# A nanobody against the alanine-rich helix of a head decoration protein

An aspartate surrounded by alanines was the most distinctive residue at this site on a head decoration protein from Pseudomonadota. Every structure and binding effect here came from a prediction model, so each is presumably a sensible guess, but none was measured.

Target: MPNVITESRRTAEFLISEANGHRSREEVTVTGGAYTPGTVLGRVTTSGKHTIHDPTAEDGSETAVAVLHAVVDASDGDRRATIIARDAEVNGLALSWFDGATDPQKAAGVADLAAVGIIVR

Starting nanobody: EVQLVESGGGLVQTGGSLRLSCTASGSISSLAIMGWYRQVPGTQYELVAGIVSDGRTFYEDSVKGRFTISRDNAKNTLYLQMNSLKPEDTGMYYCAGRSSVNGKYSWGQGTQVTVSS

Folding the sequences together gives this model.
Amino acid sequence: MPNVITESRRTAEFLISEANGHRSREEVTVTGGAYTPGTVLGRVTTSGKHTIHDPTAEDGSETAVAVLHAVVDASDGDRRATIIARDAEVNGLALSWFDGATDPQKAAGVADLAAVGIIVR
Amino acid sequence: EVQLVESGGGLVQTGGSLRLSCTASGSISSLAIMGWYRQVPGTQYELVAGIVSDGRTFYEDSVKGRFTISRDNAKNTLYLQMNSLKPEDTGMYYCAGRSSVNGKYSWGQGTQVTVSS
């Protein structure tokens, strides 16, 4: 068995607590890139697919709606993945944001997550 | 784009109260979420309190029980009642909201709150 665990983020490392029975989790289609656990996600309105929350987007993903549970590489095609979609507490220092997101944009994303029941601590 | 203008900031003693107002240029019913944010110089912006269009509210832990967010749709105004103020509440307070139509956040220009000991 391999003795080496990668030094990348671990599955659910950001997760402080969640609702019983993993009711906070959903299986979704992720698109548009390779993402690590803790990546803040938006939902593309027309397709229903999840991608990185881009605060400058105009396709629905400009609203943060979830946090990615485990690593996924959807850079060359869509992938099924688990997200934290509700009723959870997450470690804000372990979240990954859109590259170039400003402090106000991150704060707005925290409010978006709170609105769906994901509390950033 | 809805324009937001904050008012009600000022200098207040520890233990005092202030009421911030945020008046919108258009209907706030088109905003899916509104909130108050603050920045202490040298720090990141933090969400202080938010209110969702369905009436749910949420607060940063350090202000729970002391601050109350509310809105008046008829007046197109968001409020933040701040009681039991502490020096660490000092900062620039911003009103912001996300449009339910295009997803864009609109930000006010801020109002200064200074809490002296």

Numbering is sequential along each chain and follows no antibody scheme. The aspartate, target Asp112, began in a salt bridge with binder Arg98, while binder Ile33, Val52, Phe58 and Tyr105 covered the nearby alanines. A script chose each round's substitutions and applied them to the reference, meaning the best design so far.

## The CDR side chains over the alanines

Round 1 combined V52L and S100A. Binder Val52 in CDR2 had rested on target Ala115, while Ser100 in CDR3 had no steady contact. Predicted binding was much weaker, and the complex could not be placed with confidence. The longer leucine may have crowded the helix.

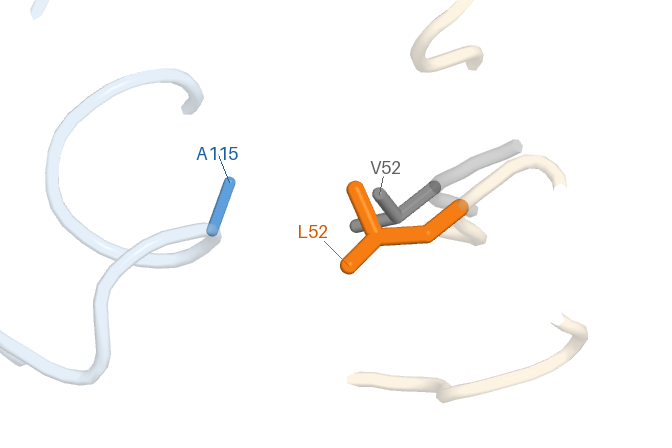
V52L beside target Ala115, with the old side chain gray, the new one orange and the target blue. Each close-up shows one of several predicted models, with close polar atoms joined by dashes; the text follows the consensus of the predictions, so the two can differ.

Round 2 brought I33L and Y105P, replacing side chains that lay against target Ala111 and Ala108, respectively. The predicted effect was strongly negative, with no reliable pose. Proline removes the aromatic ring and restricts the backbone, which made it a plausible cause.

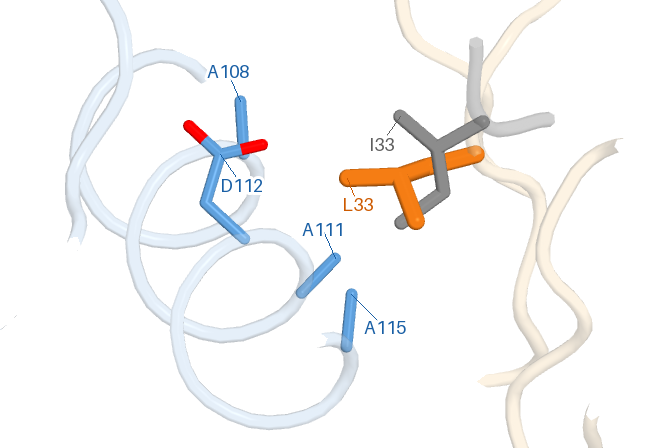
I33L near target Ala108, Ala111, Asp112 and Ala115.

In round 3, F58D replaced a ring covering target Ala111 and Ala114, and G103N a glycine grazing target Glu62. The pair was predicted to be very harmful. No clear binding mode emerged, perhaps because a carboxylate is costly to bury against methyl groups.

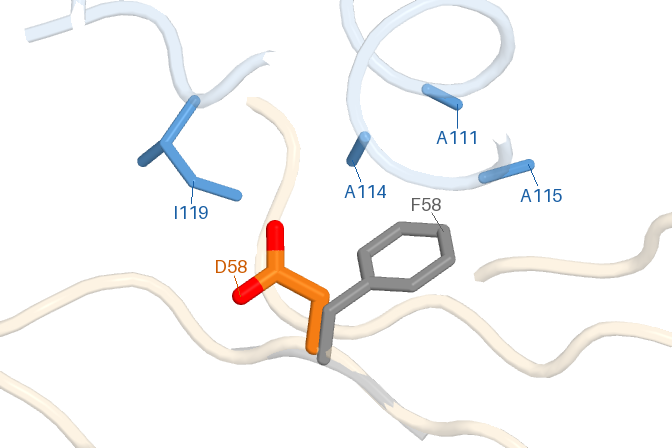
F58D laid onto the earlier pose, near target Ala111, Ala114 and Ala115.

Round 4 paired V52L, at the contact with target Ala115, with N102T, where the asparagine had only brushed target Glu62. Predicted binding was far weaker and the pose uncertain. Two such results with different partners cast suspicion on Leu52 in the binder.

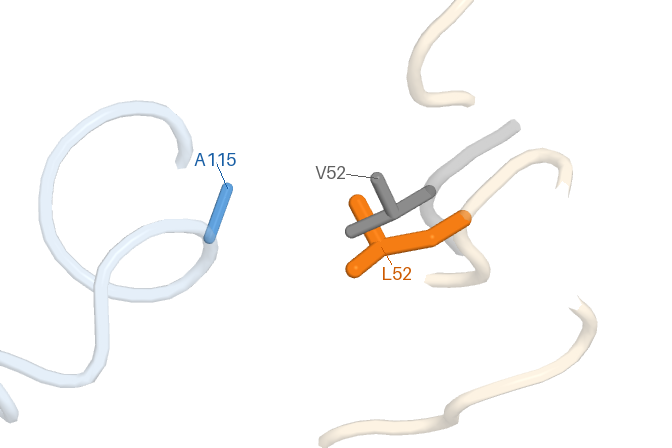
V52L next to target Ala115.

Round 5 tried V52M and R56N. Both old residues had met target Ala115, the valine by packing and the arginine through a hydrogen bond to its backbone. The predicted effect was sharply negative, leaving no trustworthy complex. Methionine may have been too long, or asparagine too short.

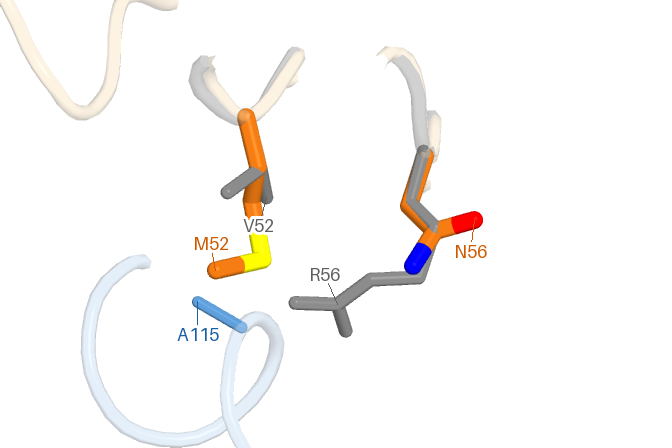
V52M and R56N laid onto the earlier pose beside target Ala115.

Round 6 made N102T, at the faint contact with target Glu62, and Y105W, where tyrosine had leaned on target Ala108. Predicted binding was much weaker. The threonine still skimmed Glu62 and the tryptophan reached target Ala108 and Ala111, but binder Tyr37 lost its contact with Ala108. The larger ring may have disturbed the framework's fit.

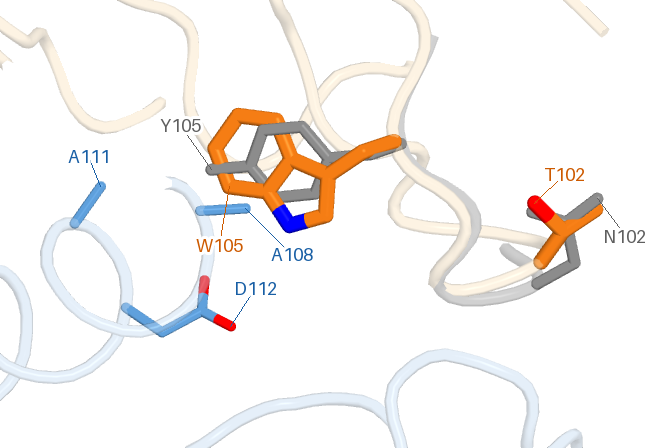
Y105W and N102T, with target Ala108, Ala111 and Asp112.

Round 7 joined I33L, where isoleucine had touched target Ala111, with S100A, where serine had no lasting partner. Predicted binding was stronger, and this design became the reference. Binder Leu33 spanned target Ala111 and Ala115, while the new alanine made no steady contact. Binder Tyr37 gained a contact with Ala111, and binder Phe58 lost its own.

Leucine branches farther from the backbone than isoleucine, which may have helped it cover alanines a helical turn apart, although neither substitution was tested alone. The result also pointed toward proline as the trouble in round 2.

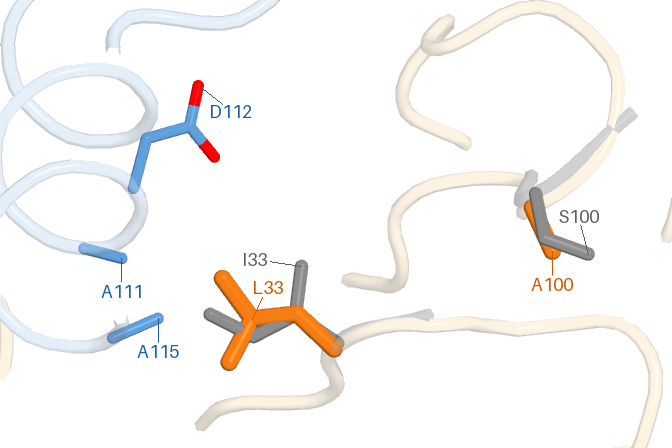
I33L and S100A, with target Ala111, Asp112 and Ala115.

## Around target Asp112

Round 8 added V52L and Y105W. The valine still sat on target Ala115, while the tyrosine now lay against target Ala108 and Asp112, hydrogen bonding to the former's backbone and to the latter. This was predicted to be very harmful, and no dependable pose was found. Both larger side chains may have overfilled a close fit.

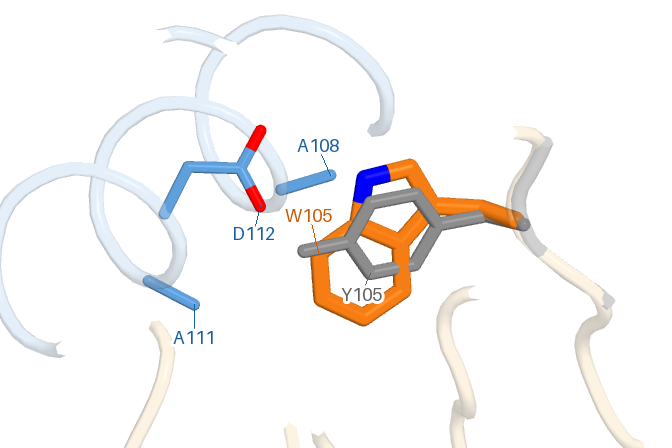
Y105W laid onto the earlier pose, near target Ala108, Ala111 and Asp112.

In round 9, L33V shortened the leucine over target Ala111 and Ala115. R98S removed an arginine that had touched target Thr63 and Asp112 and formed a salt bridge with the latter. Predicted binding was far weaker, without a credible complex. Probably neither short replacement could reach as far as its predecessor.

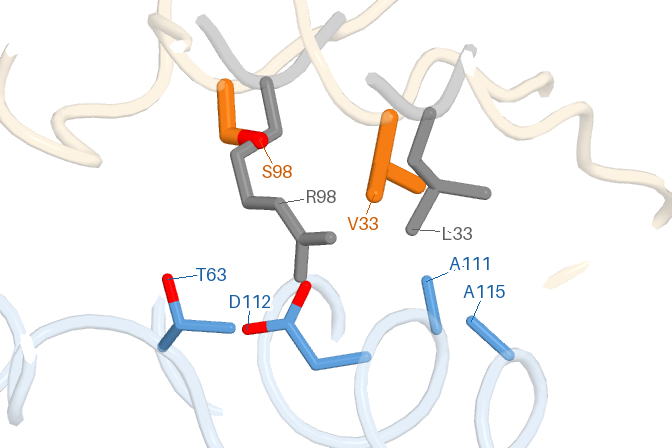
L33V and R98S, with target Thr63, Ala111, Asp112 and Ala115.

Round 10 combined F58W, whose old ring now rested on target Ala114 and Ala115, with R98N at the salt bridge to target Asp112. The predicted effect was strongly negative, and the placement was unresolved. Either the lost charge or the added bulk could have been responsible.

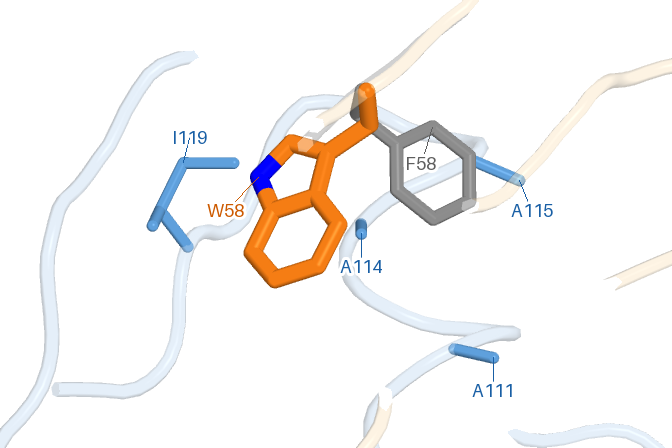
F58W laid onto the earlier pose, near target Ala111, Ala114 and Ala115.

Round 11 changed both polar partners of target Asp112 through R98L and Y105F. Predicted binding was much weaker, with no convincing pose. Neither new side chain can form hydrogen bonds, so docking as before would likely have buried an unsatisfied charge.

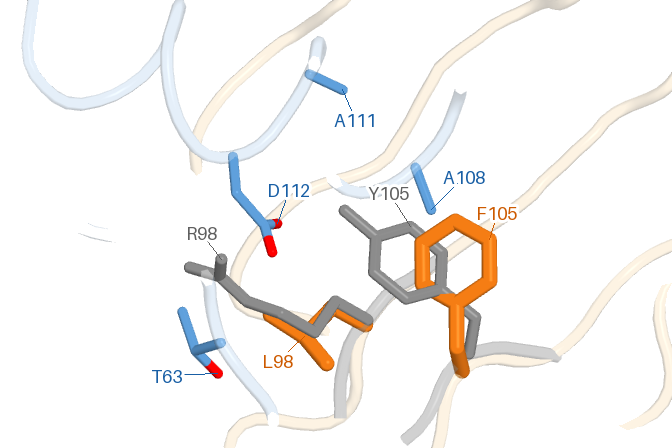
Y105F and R98L laid onto the earlier pose, near target Thr63, Ala108 and Asp112.

## CDR1 and the CDR3 loop

Round 12 introduced L31F and A32D in CDR1, where neither old residue had touched the target consistently. Predicted binding was much stronger, and both joined I33L and S100A in the reference.

Neither new residue made a steady contact. Binder Phe58 regained target Ala111, and binder Arg98 stopped packing against target Thr63 and Asp112 but kept its salt bridge. These shifts did not explain so large a gain. One or both substitutions may have favored a CDR1 shape better suited to the helix.

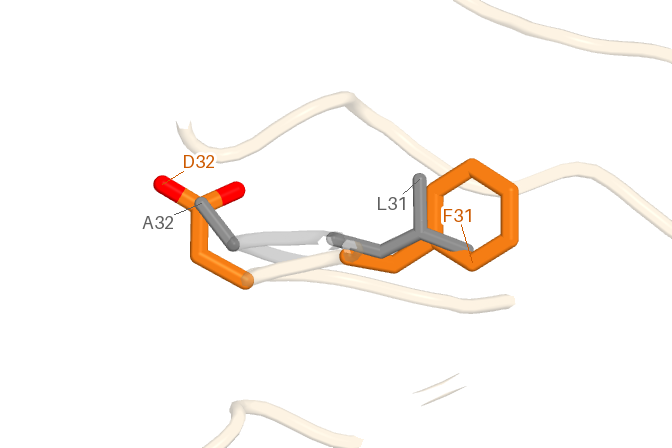
L31F and A32D, with no target residue close enough to draw.

Round 13 tested L33V and Y105T, exchanging the leucine on target Ala111 and Ala115 and the tyrosine bonded to target Ala108 and Asp112. The pair was predicted to be severely harmful and gave no reliable structure. These short, beta-branched residues probably left gaps over the helix.

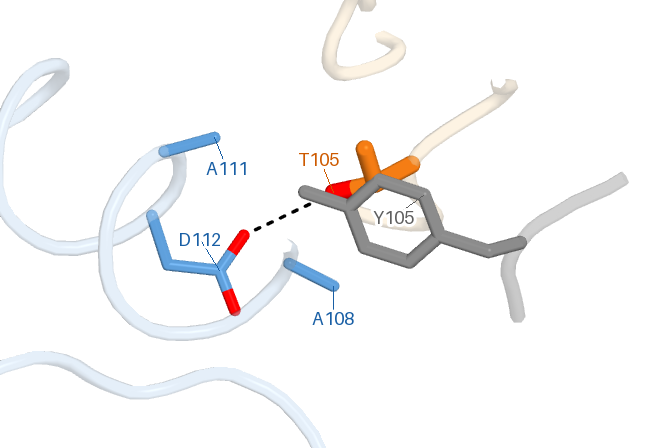
Y105T near target Ala108, Ala111 and Asp112.

In round 14, L33A trimmed that same leucine, and K104L replaced a lysine hydrogen bonded to the backbone of target Thr56 and Ala57. Predicted binding was far weaker, and the orientation was uncertain. Lost packing, the missing amino group or both could account for it.

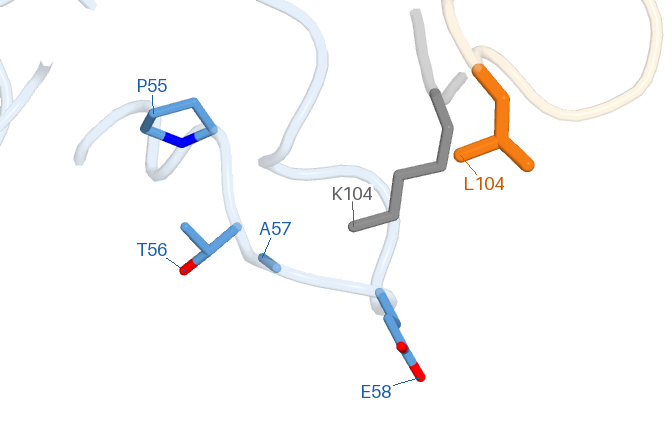
K104L beside target Pro55, Thr56, Ala57 and Glu58.

## The aromatic contacts and their neighbors

Round 15 made V52A, at the contact with target Ala115, and F58Y, where the ring had covered target Ala111, Ala114 and Ala115. The predicted effect was negative. The new alanine had no steady contact, and the tyrosine touched target Ala114 and Ile119 instead. Thinner coverage of the helix was the likely cost.

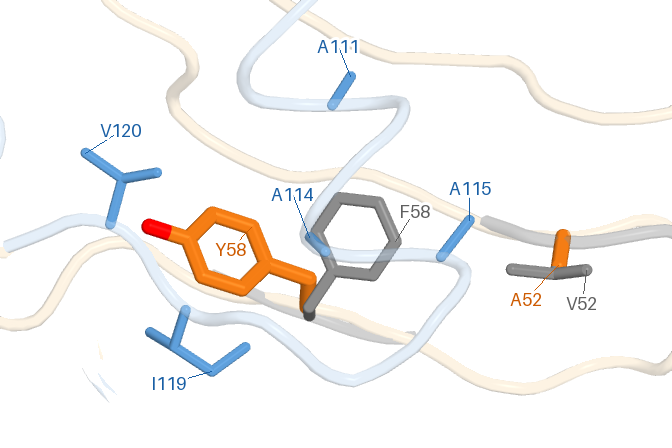
F58Y and V52A, with target Ala111, Ala114, Ala115 and Ile119.

Round 16 combined G103R and Y105W. The glycine had skimmed target Glu62 and Thr63, and the tyrosine had bonded to target Ala108 and Asp112. Predicted binding was weaker. The arginine formed a salt bridge with Glu62, and binder Lys64 no longer sat near the like charge of target Arg121. However, the tryptophan lay on target Ala108 and Ala111 without those hydrogen bonds, and binder Tyr37 again lost Ala108. These losses apparently outweighed the improved charge pairing.

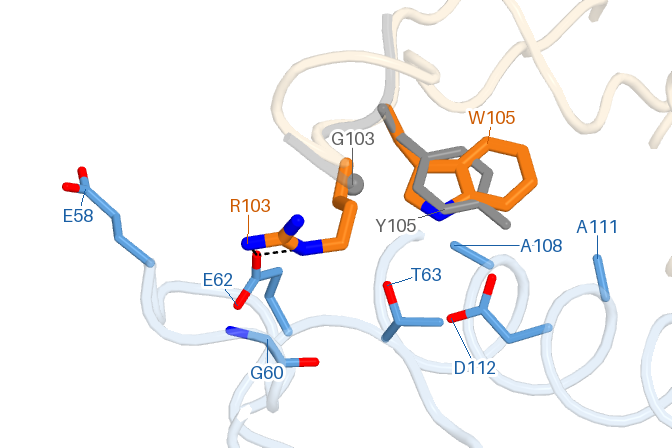
Y105W and G103R, with target Glu62, Ala108, Ala111 and Asp112.

Round 17 used L33I to restore isoleucine where leucine had spanned target Ala111 and Ala115, and Y105A to remove the ring at target Ala108 and Asp112. The predicted effect was heavily negative, with no settled pose. Since isoleucine had supported a pose at the start, the missing tyrosine seemed the larger problem.

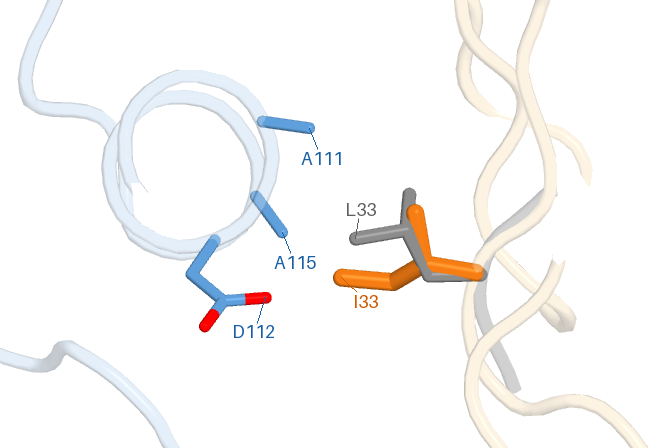
L33I laid onto the earlier pose, near target Ala111, Asp112 and Ala115.

Round 18 paired F58S, at the ring over target Ala111, Ala114 and Ala115, with G103K, at the glycine lightly touching target Glu62 and Thr63. Predicted binding was much weaker, and no confident arrangement appeared. Serine presumably could not replace the ring's nonpolar surface.

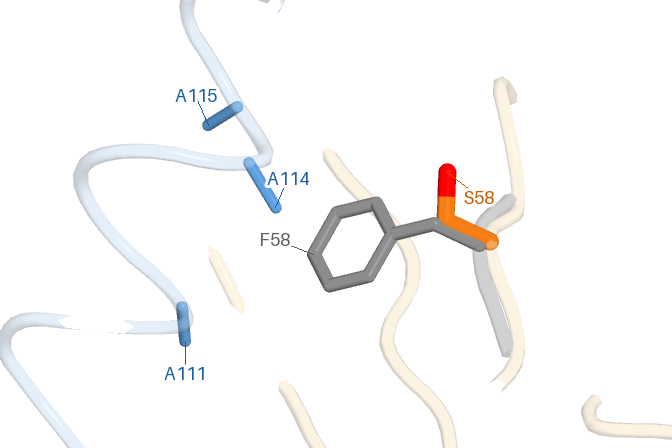
F58S laid onto the earlier pose, near target Ala111, Ala114 and Ala115.

## The whole interface

The best design came from round 12 and carried L31F, A32D, I33L and S100A. Its interface was confidently modelled, and its predicted binding was much stronger than the starting nanobody's.

Final nanobody: EVQLVESGGGLVQTGGSLRLSCTASGSISSFDLMGWYRQVPGTQYELVAGIVSDGRTFYEDSVKGRFTISRDNAKNTLYLQMNSLKPEDTGMYYCAGRSAVNGKYSWGQGTQVTVSS

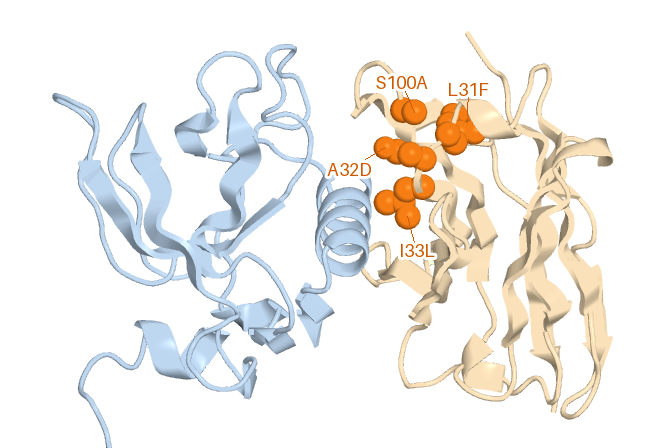
The final complex, with the target pale blue, the binder pale orange and the changed side chains as orange spheres.

The predictions favored closely fitted nonpolar side chains over the target's alanines: binder Leu33, Val52 and Phe58, supported along the helix by framework Tyr37, Tyr45, Leu47 and Trp107. They also favored polar partners for target Asp112, supplied by binder Arg98 and Tyr105. At the edges, binder Arg56 and Lys104 bonded to the target's backbone, and binder Asp61 paired with target Arg121.

Because substitutions came in pairs, individual blame remained an inference. Still, every variant that changed binder position 52, 58, 98 or 105 had weaker predicted binding. The predictions thus favored keeping those residues, avoiding both extra bulk and lost hydrogen bonds there, and exploring CDR1 just outside the contact surface, where binder Phe31 and Asp32 together were predicted to be very helpful.